Student: What chemical problem does this site on the Flavobacteriaceae DUF3127 domain-containing protein pose?

Tutor: Its strands carry positive charges, while neighboring loops mix greasy side chains with exposed amides and backbone. A binder must cover the greasy parts while satisfying the polar groups. All structures and binding changes here come from a prediction model, not from experiments.

Student: The target is: MDITGKLHSVGETKTFDSGFQVQEFYLDLTRFNQMTGEKYSNHARFKIFNEKCNPDQYKVGDIIKVGFSINGKSFAKDDGSVGFAQDLVAYKIDFVREGINQPESQEPIEEDHDDLPF

The starting antibody Fv, numbered sequentially along each chain, is: VH: EVQLVESGGGLVKPGGSLRLSCAASGYTFTDDWIHWVRQAPGKGLEWIGYIYPGDDQTHYNEKFKTRFTISVDKAKNSAYLQMNSLRAEDTAVYYCTRNDEFYPSLPYWGQGTLVTVSS VL: DIQMTQSPSSLSASVGDRVTITCRASEDFSDNFAWYQQKPGKVPKLLIYDATDLRTGVPSRFSGTGSGTDYTLTISSLQPEDVATYFCQQHKGSLWTFGQGTKLEIK

What happens with heavy-chain p.Asp32Glu and light-chain p.Tyr49Val?

Tutor: The mutant is predicted to be strongly deleterious. Asp32 in CDR-H1 grazes target Arg97, while framework Tyr49 rests on target Ile100 and hydrogen-bonds to Asn101. Valine probably cannot fill that space, but no reliable pose emerges to show which substitution matters.

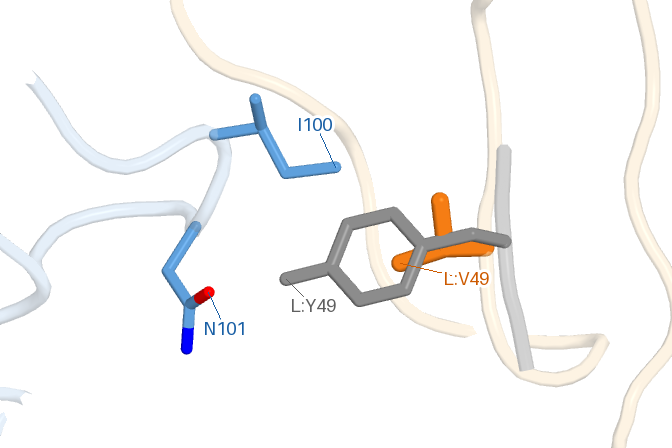
Light-chain p.Tyr49Val overlaid on the earlier pose near Ile100 and Asn101, with old side chains gray, new ones orange and target residues blue. These views use one predicted model apiece and draw its polar contacts as dashes; only those that persist from model to model count as bonds in the text.

Student: And light-chain p.Phe29Ile with p.Ser94Gly?

Tutor: This pair is expected to help greatly and becomes the baseline. Position 29 in CDR-L1 makes no lasting target contact either way. In CDR-L3, Gly94 gives up serine's packing on target Met35 but keeps the backbone hydrogen bond. Heavy-chain Phe102 and Tyr103 gain bonds to target Lys6 and Gly61, though Tyr103 loses one to Ile100. Glycine's flexibility may let the antibody settle differently, but Ile29 could also contribute.

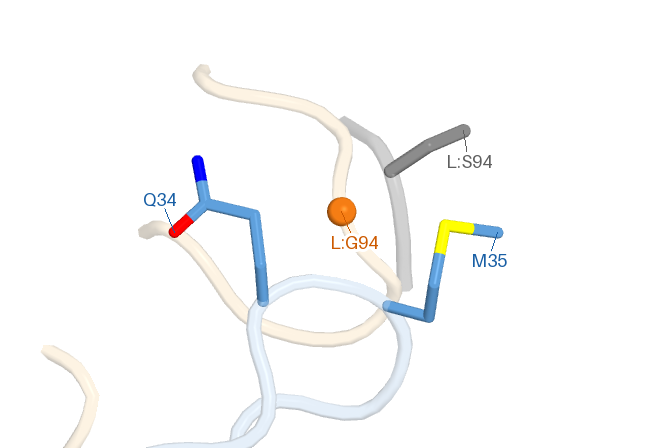
Light-chain p.Ser94Gly beside target Gln34 and Met35.

Student: What about light-chain p.Gly93Glu and p.Gly94Phe?

Tutor: They are computed to be unfavorable. Phe94 adds packing on target Met35, but Glu93 loses glycine's backbone bond to Thr36, and light-chain His91 leaves target Phe32. Two bulky side chains may distort this loop.

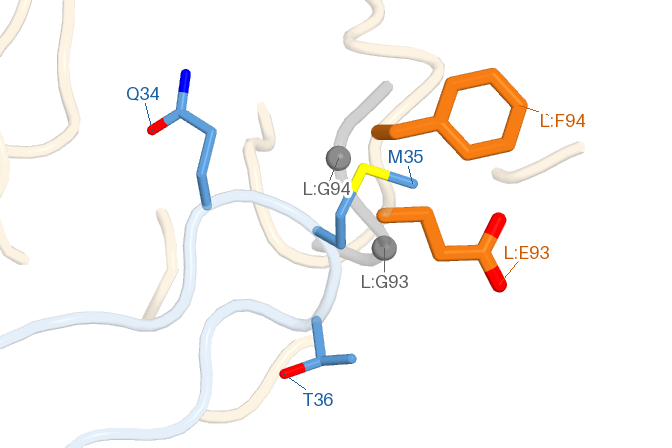
Light-chain p.Gly93Glu and p.Gly94Phe near target Met35 and Thr36.

Student: Heavy-chain p.Asp32Trp with light-chain p.Tyr49Phe?

Tutor: The mutant is far less likely to bind, by the model, and has no dependable pose. In the baseline, Asp32 forms a salt bridge with target Arg97, which tryptophan cannot do. Phe49 retains the ring that meets target Ile100 and Asn101 but lacks the hydroxyl. Either change could be responsible.

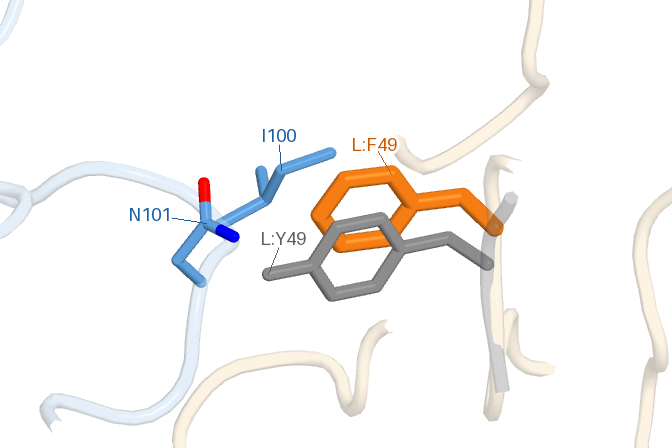
Light-chain p.Tyr49Phe with target Ile100 and Asn101.

Student: Light-chain p.Asn32Ala and p.Thr56Gln?

Tutor: These are predicted to be neutral, so the baseline stays. Ala32 loses asparagine's hydrogen bond to target Gly37. Gln56 in CDR-L2 stops packing on target Ile100 but keeps its backbone bond, which needs no particular side chain. The lost contacts appear dispensable.

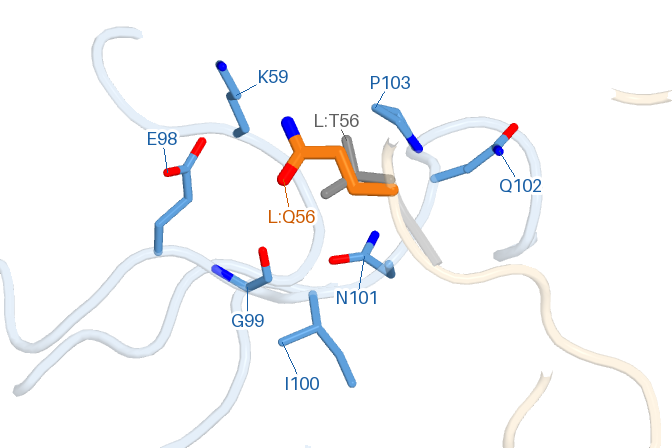
Light-chain p.Thr56Gln beside the target stretch from Glu98 to Pro103.

Student: How do heavy-chain p.His35Glu and p.Tyr50Thr fare?

Tutor: They are expected to hurt badly. Tyr50 in CDR-H2 lies against target Gln34, which His35 in CDR-H1 just brushes. Removing a ring and adding a possibly buried charge may spoil that pocket, though the mutant's pose is too uncertain to tell.

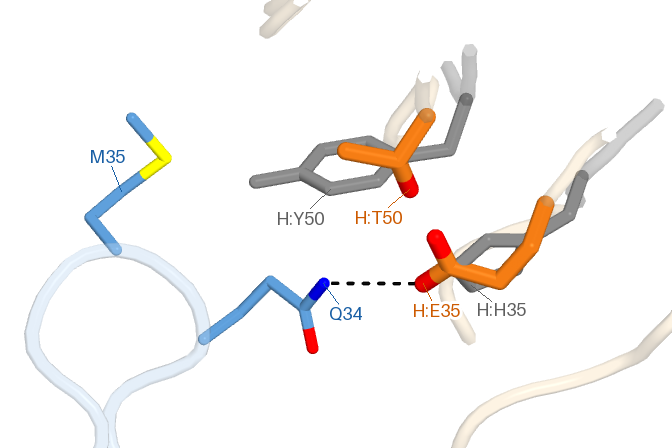
Heavy-chain p.His35Glu and p.Tyr50Thr near target Gln34 and Met35.

Student: Heavy-chain p.Tyr103His with p.Ser105His?

Tutor: This CDR-H3 mutant is predicted to bind more weakly. Tyr103 spans target Lys6 and Gly99 through Asn101, hydrogen-bonding to Gly61 and Asn101. Histidine bonds to Lys6 instead, perhaps because it lacks tyrosine's reach. His105 packs more closely on target Ile100, apparently without compensating.

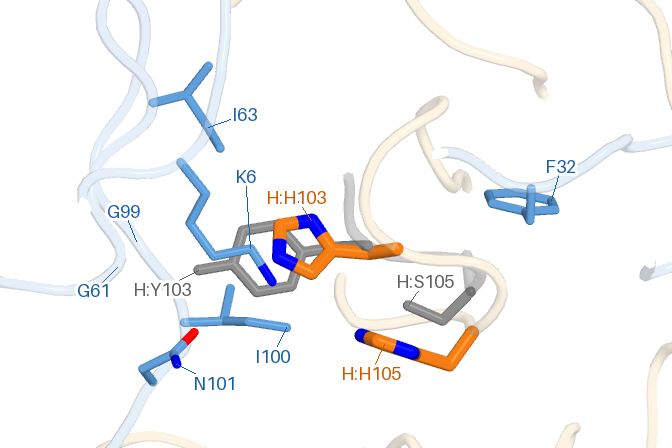
Heavy-chain p.Tyr103His and p.Ser105His among target Lys6, Gly61, Ile100 and Asn101.

Student: And light-chain p.Leu95Thr plus p.Trp96Phe?

Tutor: The pair is computed to be unfavorable. Position 95 has no stable target contact, and Phe96 packs on target Gln34, which tryptophan only skims. However, light-chain His91 loses target Phe32, so the original residues may support CDR-L3's shape.

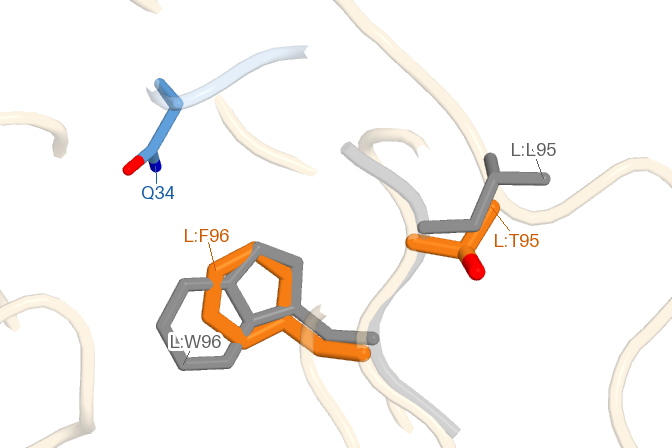
Light-chain p.Leu95Thr and p.Trp96Phe near target Gln34.

Student: Heavy-chain p.Asn99Ser with light-chain p.Trp96Tyr?

Tutor: That is predicted to be deleterious. Ser99 in CDR-H3 preserves the hydrogen bond to target Gln34, and Tyr96 adds another. Yet heavy-chain contacts with target Met35, Lys6 and Gly61 drop away, suggesting that the local gain comes with a poorer overall fit.

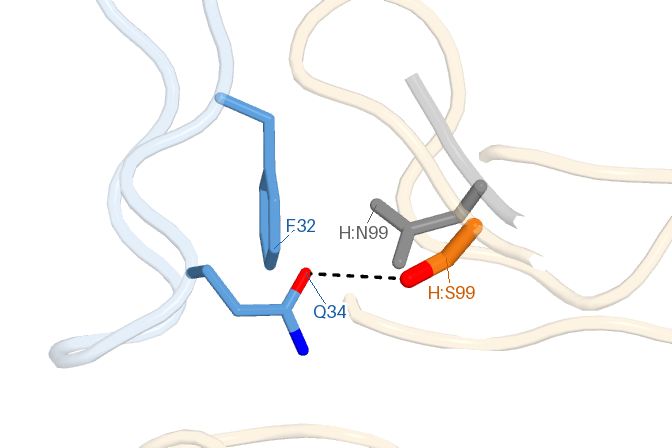
Heavy-chain p.Asn99Ser beside target Phe32 and Gln34.

Student: What of light-chain p.His91Ile and p.Gly93Ala?

Tutor: The mutant is less likely to bind, by the model. Ile91 still packs on target Phe32, but Ala93 loses the backbone bond to Thr36. Heavy-chain bonds to target Lys6 and Asn101 also vanish, so the disturbance seems to spread beyond CDR-L3.

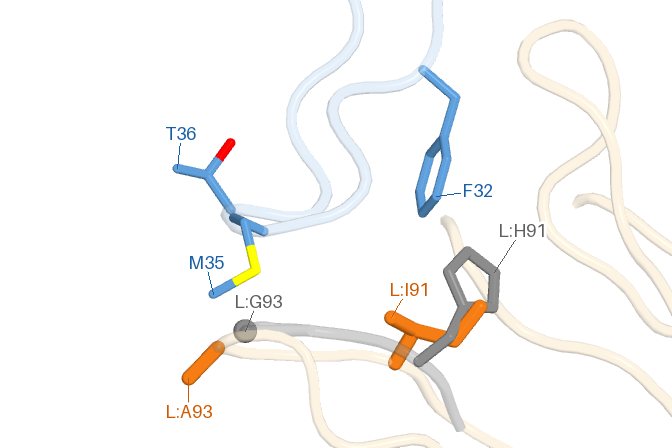
Light-chain p.His91Ile and p.Gly93Ala with target Phe32, Met35 and Thr36.

Student: Heavy-chain p.Tyr103Phe with light-chain p.Gly94Asp?

Tutor: Together they are computed to be highly unfavorable. Lacking the hydroxyl, Phe103 bonds to neither target Gly61 nor Asn101 and packs only on Ile100. Asp94 loses the backbone bond to target Met35 and places a charge against that greasy residue. Both changes plausibly cost something.

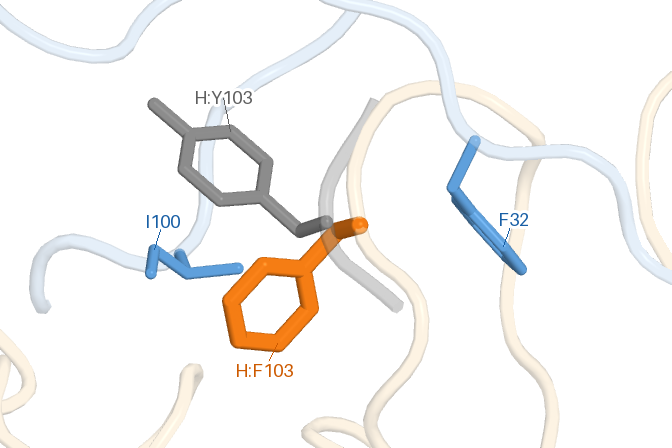
Heavy-chain p.Tyr103Phe near target Phe32 and Ile100, with the old binder overlaid on the new pose.

Student: Light-chain p.Asn32Tyr and p.Leu54Val?

Tutor: They are expected to hurt. Tyr32 trades the hydrogen bond to target Gly37 for added packing on Glu38, while Val54 in CDR-L2 keeps its backbone bond to Gln102 but loses its packing. Since the alanine mutant tolerates losing the Gly37 bond, tyrosine's bulk or valine's shortness seems the likelier cause.

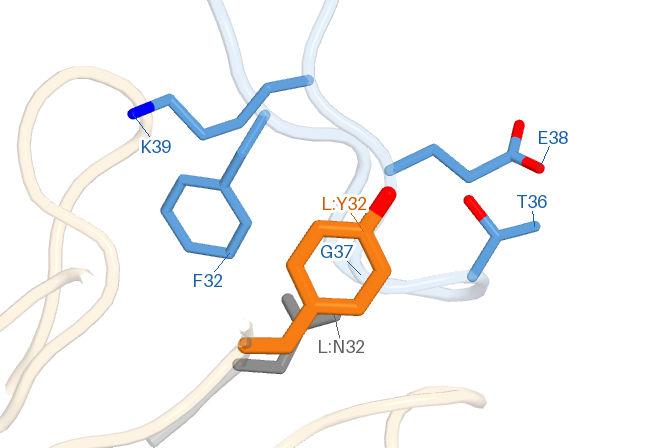
Light-chain p.Asn32Tyr beside target Gly37, Glu38 and Lys39.

Student: Heavy-chain p.Glu101Gln with light-chain p.His91Trp?

Tutor: This mutant is predicted to bind more tightly and becomes the baseline. Gln101 in CDR-H3 replaces the salt bridge to target Arg31 with a hydrogen bond, keeping the packing. Trp91 gives up histidine's packing on target Phe32 and only grazes Gly37. The contacts don't explain the gain, though a neutral amide may be cheaper to bury than a carboxylate.

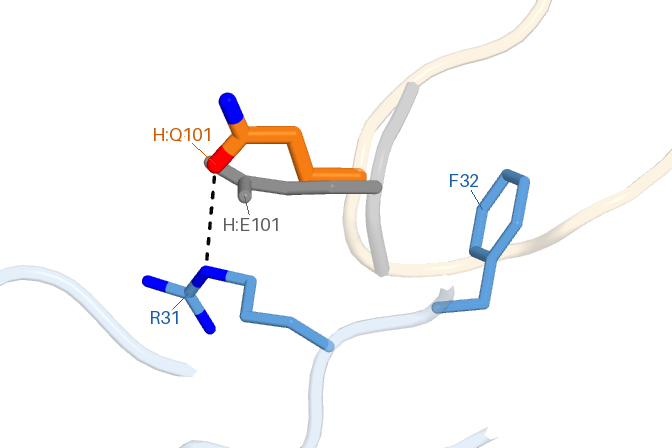
Heavy-chain p.Glu101Gln with target Arg31 and Phe32.

Student: What about light-chain p.Trp91His and p.Trp96Tyr?

Tutor: The pair is predicted to be strongly deleterious. Both tryptophans touch the target only lightly. His91 makes no persistent contact, and Tyr96 again bonds to target Gln34 while heavy-chain bonds to Lys6 and Gly61 disappear. The large rings may brace neighboring loops, but their separate contributions remain unknown.

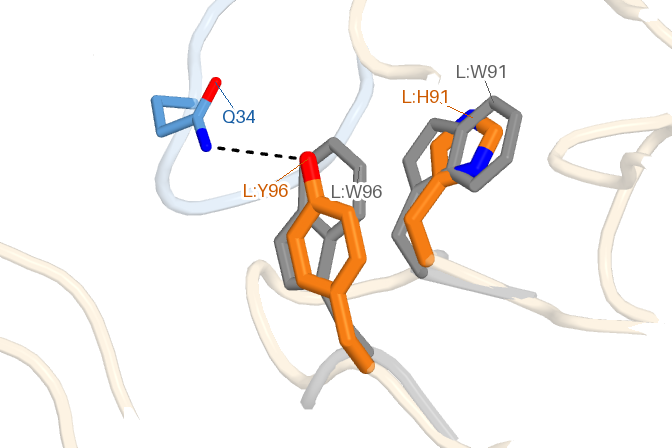
Light-chain p.Trp91His and p.Trp96Tyr near target Gln34, with the old binder overlaid on the new pose.

Student: Light-chain p.Arg55Gln with p.Gly94Phe?

Tutor: The mutant is much less likely to bind, by the model, with no trustworthy pose. In the baseline, Arg55 in CDR-L2 bonds through its backbone to target Gln102, and Gly94 to Met35. Phenylalanine can keep the latter bond, as seen earlier, so the contacts leave this drop unexplained.

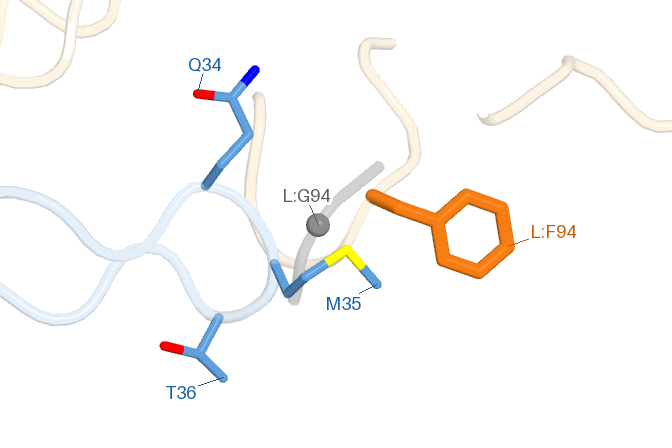
Light-chain p.Gly94Phe near target Gln34, Met35 and Thr36.

Student: Heavy-chain p.Asp55Asn and light-chain p.Gly93Asn?

Tutor: They are predicted to be neutral and are not kept. Position 55 in CDR-H2 has no regular target contact. Asn93 loses the backbone bond to target Thr36, but light-chain Lys92 gains one to Gly37. The Thr36 bond therefore seems replaceable.

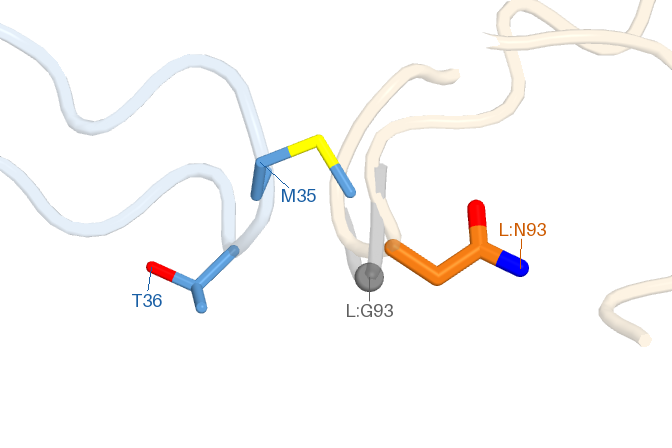
Light-chain p.Gly93Asn beside target Met35 and Thr36.

Student: Which design is best overall?

Tutor: The one carrying heavy-chain p.Glu101Gln and light-chain p.Phe29Ile, p.His91Trp and p.Ser94Gly. It is predicted to bind far more tightly than the start, with moderate confidence in its interface: VH: EVQLVESGGGLVKPGGSLRLSCAASGYTFTDDWIHWVRQAPGKGLEWIGYIYPGDDQTHYNEKFKTRFTISVDKAKNSAYLQMNSLRAEDTAVYYCTRNDQFYPSLPYWGQGTLVTVSS VL: DIQMTQSPSSLSASVGDRVTITCRASEDISDNFAWYQQKPGKVPKLLIYDATDLRTGVPSRFSGTGSGTDYTLTISSLQPEDVATYFCQQWKGGLWTFGQGTKLEIK

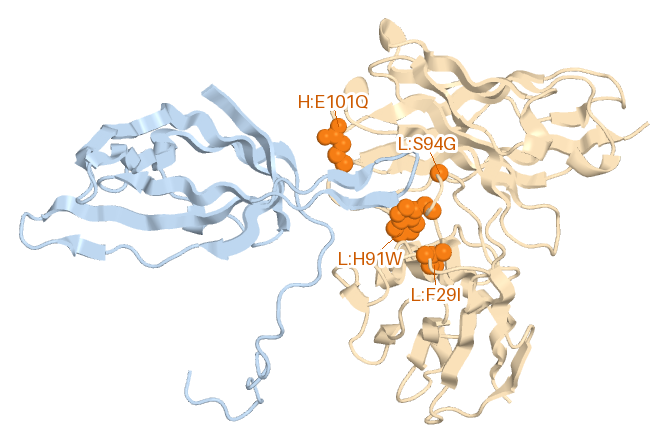
The final complex, with the target pale blue, the binder pale orange and changed side chains as orange spheres.

Student: So what does this target want from a binder?

Tutor: Every substitution comes paired, so single-position lessons are inferences. The predictions favor a CDR-H3 with aromatic Phe102 against target Thr4, Gly5, Arg31 and Ile63, and Tyr103 offering both a ring and a hydroxyl. Target Arg97 pairs with heavy-chain Asp32 and Asp100, and Lys39 with light-chain Asp50, whereas Arg31 accepts neutral heavy-chain Gln101. Target Gln34 sits against heavy-chain Trp33 and Tyr50 and hydrogen-bonds to Asn99.

In the light chain, they favor Tyr49 and CDR-L2 backbone bonds along target Ile100 to Gln102, glycine at 94 beside target Met35, and tryptophans at 91 and 96. They argue against bulk or charge at light-chain 94, replacing the interface tyrosines, and gaining one local contact at the expense of the wider fit.